# Mutational analysis of a minibinder against a Dactylosporangium chorismate mutase domain

The starting design was an 87-residue helical minibinder set against a chorismate mutase domain-containing protein from Dactylosporangium. All structures and effects on binding were computed, and none was measured.

Target sequence: MAAITMEQQPAADEHIAGLRNRIDEIDAALVALWKERAAISREVGATRVAAGGTRLVLSREREILERFSAELGADGTQLALLILRAGRGPL

Starting design: SREERYREFLDALEAEIKEYLRKKYEKAKSEEEKAAARKARKRLEEALRKAREDPGALKELIEVMKEHYPKPFVLNIINIAAEILAQ

The two are predicted to dock like this:
């Protein structure tokens, strides 16, 4: 038991480390996508205002909320609320 | 200004209400559903008019919206309103 546990412990530790490295890469990509999305969304808003429209388009926000909720459930709703706030910028 | 942002918010909300309820009316398959969509539009437009005159009436508009919109969207509207009015 102890020898098998010790042997499995180092292999499990190495596997966990590999998985964590991949998670770190994913987290970095998520942060980068968050920032890119927010920047594009703010540029869309600025472009609309420059063209005489409104920065805020609530029907678009409703569609985004519907999509995230459909794909990810309640967690998707929470995520969408946060990314919509980031994309609007200061009101 | 806060007043300007509030007005812009209500303009965006009016556009959303018109689009959403127009689509519901167009998809209605019975006269009962069409009548319900017309009644919903009338109630929302009246509540919106009051909210334009007095920000204190915004809560009434939100209560009517809860009857017609999914909860996630209503929460988004509450969050936007809170951000504008807290300034």
């Amino acid at each position: 038991m102890a020898a098998i546990t010790m042997e499995q412990q180092p292999a499990a530790d190495e596997h966990i480390a590999g998985l964590r490295n991949r998670i770190d890469e994913i987290d970095a990509a998520l942060v980068a996508l968050w920032k890119e999305r927010a920047a594009i969304s703010r540029e869309v808003g600025a472009t609309r205002v420059a063209a005489g429209g409104t920065r805020l388009v609530l029907s678009r926000e409703r569609e985004i909320l519907e999509r995230f909720s459909a794909e990810l459930g309640a967690d998707g709703t929470q995520l969408a609320l946060l990314i919509l706030r980031a994309g609007r910028g200061p009101l | 200004s806060r007043e300007e942002r509030y007005r812009e918010f209500l303009d965006a909300l009016e556009a959303e209400i018109k689009e959403y309820l127009r689509k519901k009316y167009e998809k209605a398959k019975s006269e009962e559903e069409k009548a319900a969509a017309r009644k919903a539009r009338k109630r929302l437009e009246e509540a919106l008019r009051k909210a334009r005159e007095d920000p204190g009436a915004l809560k009434e508009l939100i209560e009517v919206m809860k009857e017609h919109y999914p909860k996630p969207f209503v929460l988004n509207i509450i969050n936007i309103a809170a951000e504008i009015l807290a300034q």

The binder engaged the target mainly through helices 1 and 4. Binder Phe9, Ala12, Leu13, Phe73, Ile77 and Ile80 covered target Leu56 and Leu58, while Glu16, Tyr20, Lys23 and Tyr69 gathered around target Arg62. Binder Asn76 hydrogen-bonded to target Glu61 and Arg88, and Arg5 and the end of helix 4 met target Leu91. This design was the first lead. Below, residues belong to the binder unless labelled as the target's.

## Variant 1: Lys13 and Phe69

Lysine in place of Leu13, with phenylalanine in place of Tyr69, was strongly disfavored by the calculation. No reliable pose emerged. Leu13 had packed against target Leu58, where a charge would plausibly be costly, although the hydroxyl removed from Tyr69, a loop residue beside target Arg62, may also have mattered.

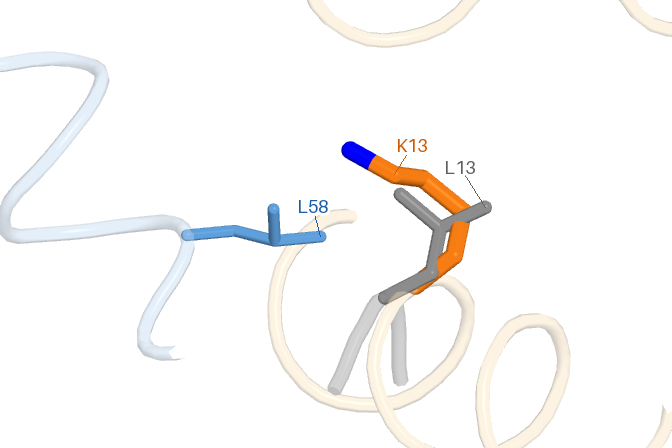
Lysine (orange) in place of Leu13 (gray), with target Leu58 (blue). In every panel, a dashed line is a polar contact in that particular model; a bond that most other predictions lack is treated as absent in the text.

## Variant 2: Gln20 and Leu80

Glutamine in place of Tyr20 and leucine in place of Ile80 were predicted to weaken binding. Leu80 preserved contact with target Leu56 and Arg88, but Gln20 only grazed target Arg62, against which the tyrosine had rested. Glu16 also lost its backbone hydrogen bond to target Ser59, and Ile84 left target Leu91.

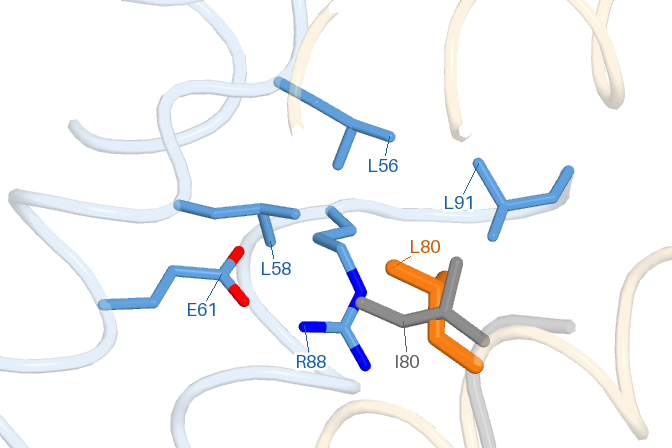
Leucine in place of Ile80, near target Leu56, Leu58 and Arg88.

## Variant 3: Gln20 and Met72

Pairing glutamine in place of Tyr20 with methionine in place of Pro72 gave a predicted loss. Met72 touched target Thr77, as proline had. Gln20 again made little contact with target Arg62, Tyr69 lost that arginine, and the Glu16 hydrogen bond disappeared, suggesting that the ring at position 20 supported its neighbors.

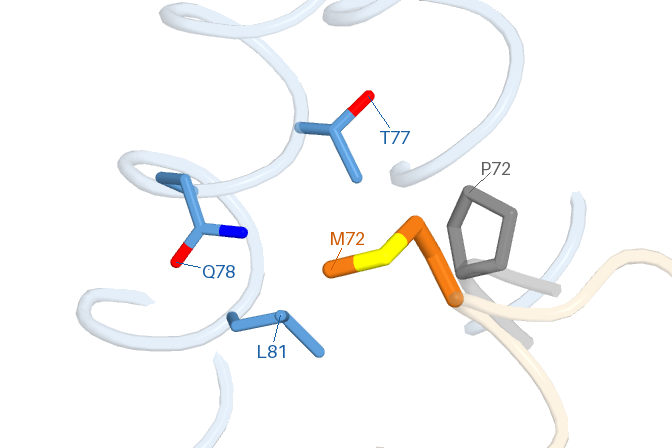
Methionine in place of Pro72, near target Thr77, Gln78 and Leu81.

## Variant 4: Trp13 and His73

The calculation disfavored tryptophan in place of Leu13 together with histidine in place of Phe73. Both still reached target Leu58, and His73 retained target Arg62. Arg5 came near the like-charged target Arg55, but the contacts otherwise offered little explanation.

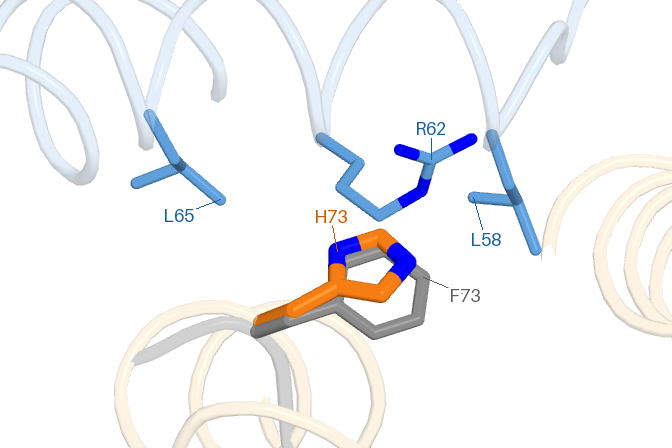
Histidine in place of Phe73, with target Leu58, Arg62 and Leu65.

## Variant 5: Gln16 and Glu73

Binding was predicted to weaken with glutamine in place of Glu16 and glutamate in place of Phe73. Neutral Gln16 kept target Leu58 but gave up the salt bridge to target Arg62 and the hydrogen bond to target Ser59. Glu73 touched that arginine without replacing the bridge, and both it and Ile77 lost target Leu58. Electrostatics and packing thus both appeared to suffer.

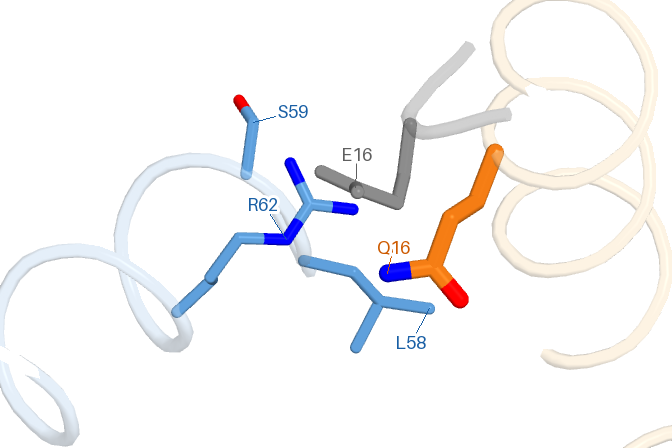
Glutamine in place of Glu16, with target Leu58, Ser59 and Arg62.

## Variant 6: Gln69 and Asp76

A large predicted loss followed from glutamine in place of Tyr69 and aspartate in place of Asn76. The complex could not be modelled with confidence. Asparagine's amide can donate a hydrogen bond to target Glu61 and accept one from target Arg88, whereas aspartate would probably repel the glutamate. The ring beside target Arg62 was removed simultaneously, leaving the cause unresolved.

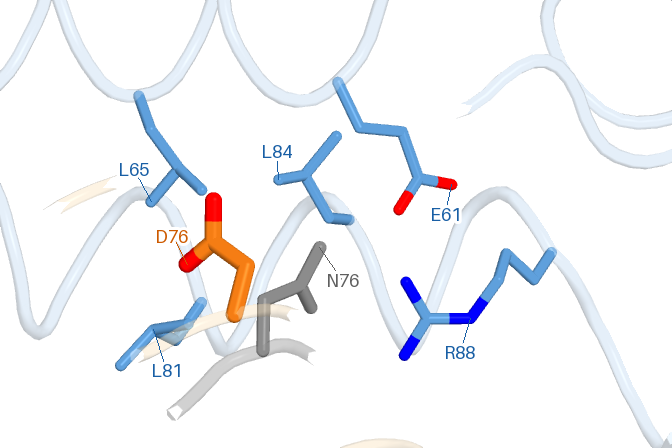
Aspartate in place of Asn76, overlaid on the earlier pose near target Glu61 and Arg88.

## Variant 7: Trp20 and Val83

Tryptophan in place of Tyr20, combined with valine in place of Glu83, was disfavored by the calculation. Trp20 still packed against target Arg62, while the shorter Val83 scarcely reached target Leu91. That diminished contact was a possible cause, though a poorer fit of the larger ring could not be excluded.

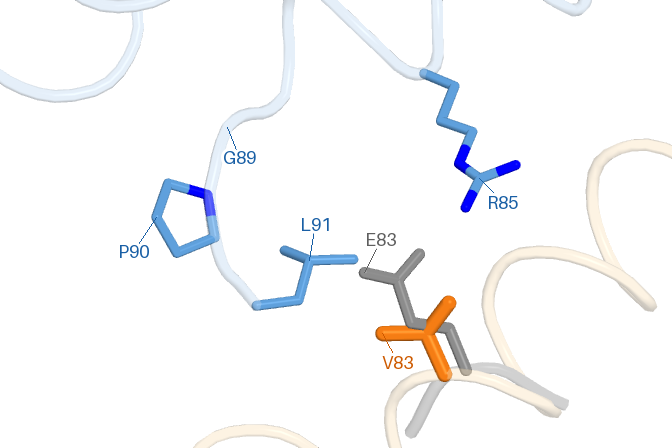
Valine in place of Glu83, near target Arg85, Pro90 and Leu91.

## Variant 8: Val5 and Asp73

Valine in place of Arg5 and aspartate in place of Phe73 were predicted to weaken binding sharply. The binder's placement became uncertain. Arg5 had lain against target Leu91 and Phe73 against target Leu58 and Arg62; burying a short carboxylate by the leucine seemed the likelier liability.

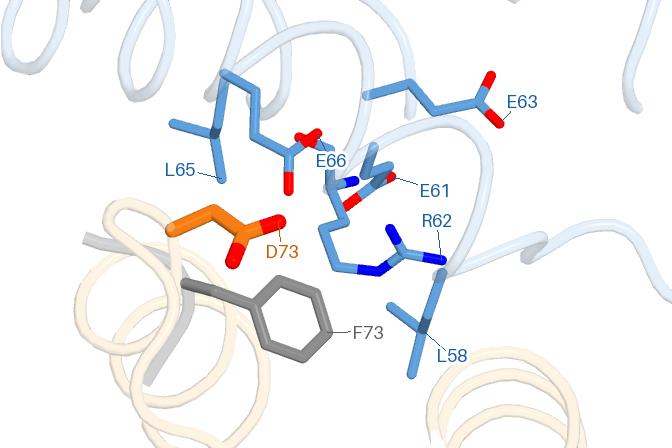
Aspartate in place of Phe73, overlaid on the earlier pose near target Leu58, Glu61 and Arg62.

## Variant 9: Gly12 and Gln20

Glycine in place of Ala12, with glutamine in place of Tyr20, produced a predicted loss. Without its methyl group, position 12 lost target Leu56 and only brushed target Leu58; glycine may also have loosened helix 1. Gln20 had no persistent partner, and the Glu16 hydrogen bond and Tyr69 contact were again absent.

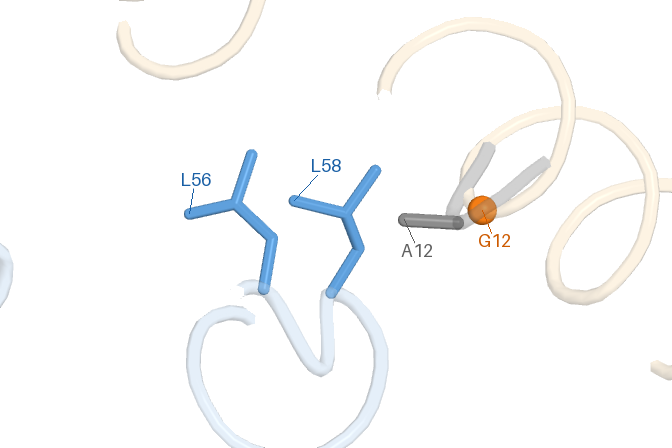
Glycine in place of Ala12, with target Leu56 and Leu58.

## Variant 10: Leu5 and Asp80

The calculation strongly disfavored leucine in place of Arg5 with aspartate in place of Ile80. No dependable binding mode was found. Leucine seemed compatible with target Leu91, whereas Asp80 replaced a hydrophobic side chain beside target Leu56, a cost that the nearby target Arg88 may have failed to offset.

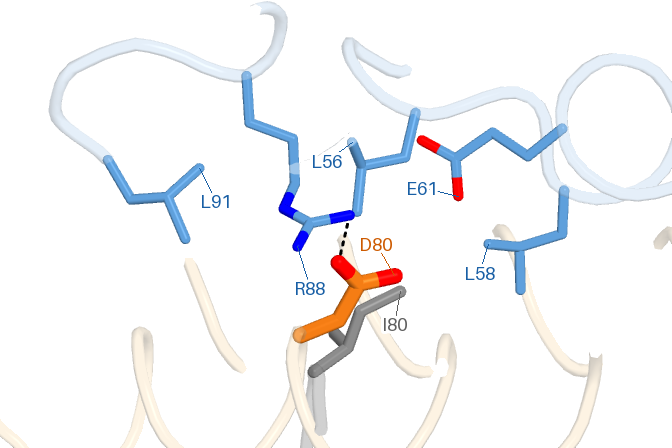
Aspartate in place of Ile80, near target Leu56, Glu61 and Arg88.

## Variant 11: Leu72 and Tyr73

With leucine in place of Pro72 and tyrosine in place of Phe73, binding was predicted to weaken. Leu72 maintained contact with target Thr77. Tyr73 exchanged target Leu58 for Leu65, and Tyr69 lost target Arg62, perhaps because the added hydroxyl crowded the site.

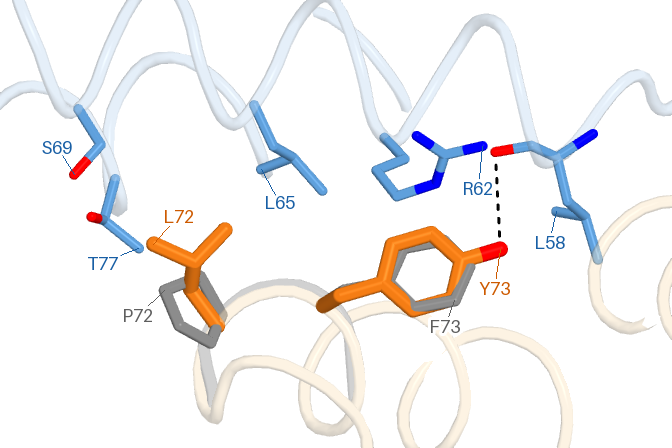
Tyrosine in place of Phe73 and leucine in place of Pro72, with target Leu58, Arg62, Leu65 and Thr77.

## Variant 12: Asp8 and Glu23

Aspartate in place of Glu8 and glutamate in place of Lys23 were favored by the calculation. Lys23 had placed a positive charge near target Arg62, and Glu23 turned this repulsion into a salt bridge, the most plausible source of the gain. Asp8 lightly touched target Thr54, where Glu8 had lacked a stable contact, and Phe73 gained target Leu65. This variant became the current lead.

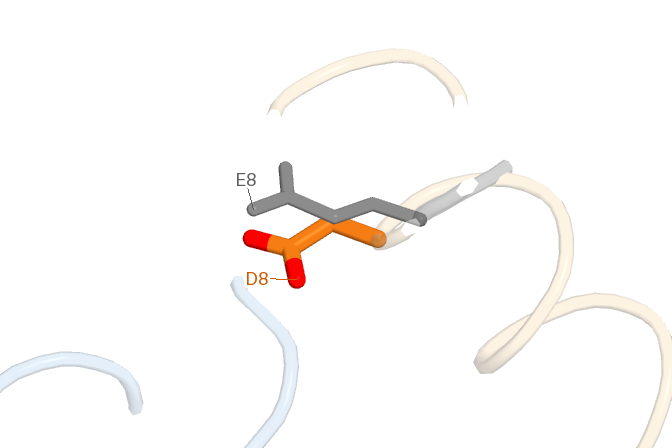
Aspartate in place of Glu8, with no target residue near enough to be drawn.

## Variant 13: Val73 and Glu79

Valine in place of Phe73, together with glutamate in place of Asn79, was predicted to strengthen binding. Asn79 had had no steady partner, whereas Glu79 formed salt bridges with target Arg85 and Arg88. These probably outweighed the reduced packing: Val73 kept target Arg62 but lost target Leu58 and Leu65, and Leu75 lost target Leu81. Both mutations were carried forward.

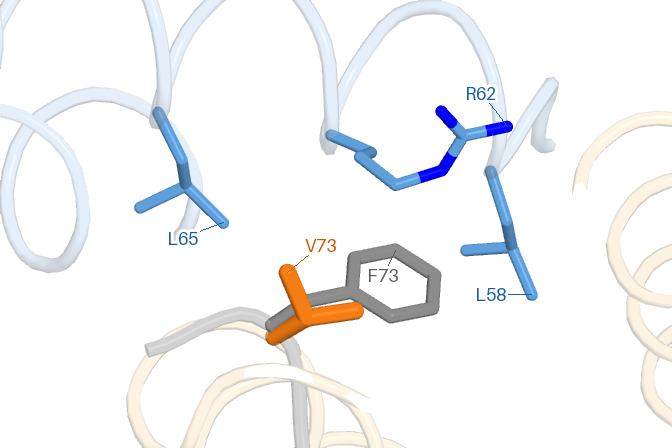
Valine in place of Phe73, with target Leu58, Arg62 and Leu65.

## Variant 14: Glu11 and Asp23

Glutamate in place of Asp11 and aspartate in place of Glu23 left predicted binding essentially unchanged. The longer Glu11 made fuller contact with target Thr54, while the shorter Asp23 lost the salt bridge to target Arg62. The effects may have cancelled, or both been small. The current lead was retained.

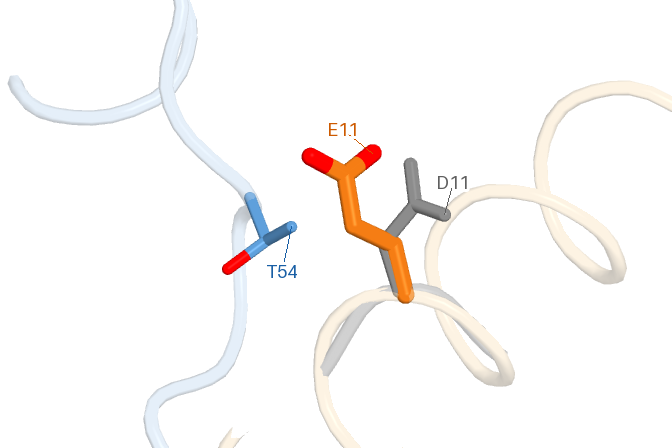
Glutamate in place of Asp11, with target Thr54.

## Variant 15: Ile12 and Ala77

Isoleucine in place of Ala12, with alanine in place of Ile77, brought a large predicted loss. Ile12 kept the alanine's partners, target Thr54, Leu56 and Leu58, but Ala77 and Leu13 no longer reached target Leu58. Asp8 also lost target Thr54 and a backbone hydrogen bond to target Arg55, both present in the current lead. Added bulk may have displaced helix 1 while the truncation left a cavity.

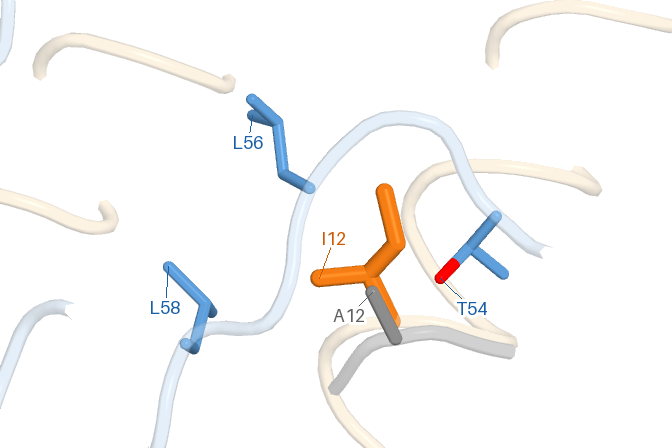
Isoleucine in place of Ala12, with target Thr54, Leu56 and Leu58.

## Variant 16: Gln23 and Asp83

The calculation was indifferent to glutamine in place of Glu23 with aspartate in place of Glu83. Gln23 replaced the salt bridge to target Arg62 with a hydrogen bond, suggesting that a neutral polar partner could suffice. Asp83 only skimmed target Leu91, and Gln87 lost its hydrogen bond there, at no evident net cost. Neither mutation was kept.

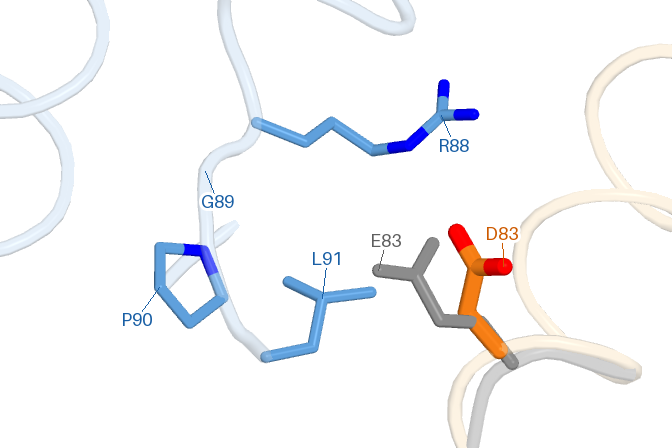
Aspartate in place of Glu83, near target Arg88, Pro90 and Leu91.

## Variant 17: Val5 and Arg72

Valine in place of Arg5 and arginine in place of Pro72 yielded a predicted gain. Val5 retained target Leu91. Arg72 traded proline's contact with target Thr77 for packing against target Ser69 and a salt bridge to target Glu66, a likely contributor. Phe9 gained target Leu58 and Asp8 target Arg55, although Glu79 lost its bridge to target Arg88 and Ile80 left target Leu56. Valine's tolerance here further implicated Asp73 in variant 8. This variant became the current lead.

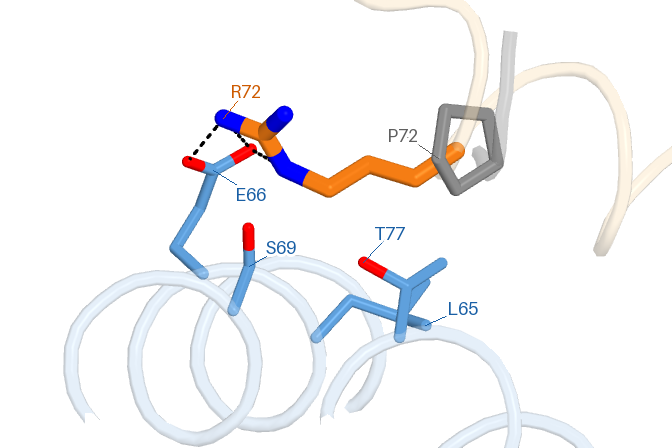
Arginine in place of Pro72, with target Glu66, Ser69 and Thr77.

## Variant 18: Asp76 and Met83

Aspartate in place of Asn76, with methionine in place of Glu83, was heavily disfavored by the calculation. As in variant 6, no credible pose remained, consistent with Asp76 repelling target Glu61. Methionine also removed the carboxylate of Glu83, which in the current lead hydrogen-bonded to the backbone of target Leu91.

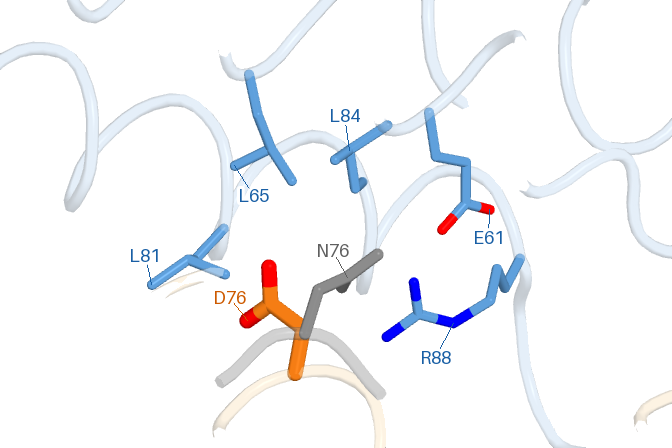
Aspartate in place of Asn76, overlaid on the earlier pose among target Glu61, Leu65, Leu81 and Arg88.

## Variant 19: Gln20 and Tyr72

Glutamine in place of Tyr20 and tyrosine in place of Arg72 were predicted to weaken binding greatly. Tyr72 packed against target Leu65, Glu66 and Thr77 but could not form the salt bridge, and Gln20 again hardly reached target Arg62. Every variant containing Gln20 was disfavored, although the mutation was never tested alone.

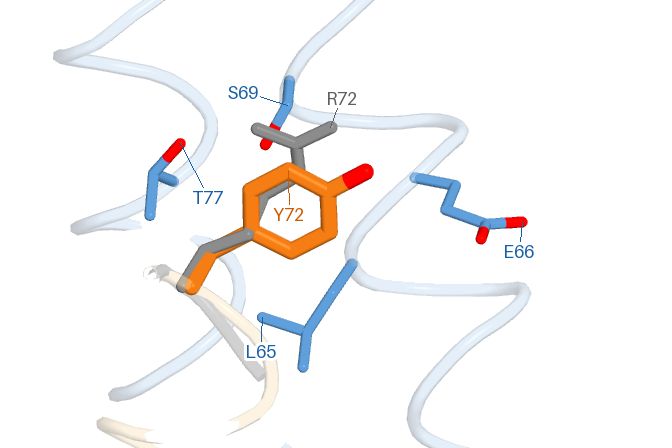
Tyrosine in place of Arg72, with target Leu65, Glu66, Ser69 and Thr77.

## Final design and interface preferences

Variant 17 was the best design, with a confidently modelled interface and a large predicted gain over the start. It carried Val5, Asp8, Glu23, Arg72, Val73 and Glu79.

Final sequence: SREEVYRDFLDALEAEIKEYLREKYEKAKSEEEKAAARKARKRLEEALRKAREDPGALKELIEVMKEHYPKRVVLNIIEIAAEILAQ

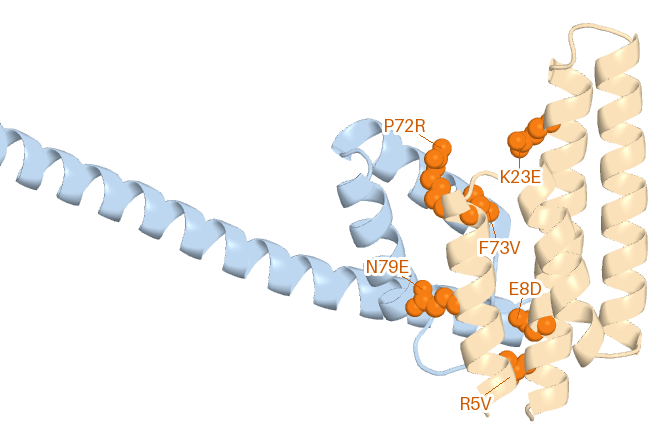
The final complex, with the target pale blue, the binder pale orange and the side chains that differ from the start as orange spheres.

Because mutations came in pairs, individual preferences remained inferences. The predictions favored nonpolar cover for target Leu56 and Leu58, supplied by Phe9, a small Ala12, Leu13 and Ile77. Around target Arg62, they favored Glu16, the rings of Tyr20 and Tyr69, and glutamate or glutamine at position 23, with valine accepted at 73. On helix 4, they favored the amide of Asn76 between target Glu61 and Arg88, hydrophobic Ile80 against target Arg88, and complementary charges: Arg72 for target Glu66 and Glu79 for target Arg85. At the edges, Asp8 hydrogen-bonded to the target's loop backbone, while Val5, Glu83, Ile84 and Gln87 held target Leu91.

The predictions argued against charge at positions 13, 73, 76 and 80, lysine at 23 beside target Arg62, glutamine at 16 or 20, removing or enlarging the methyl group at 12, and shortening Ile77.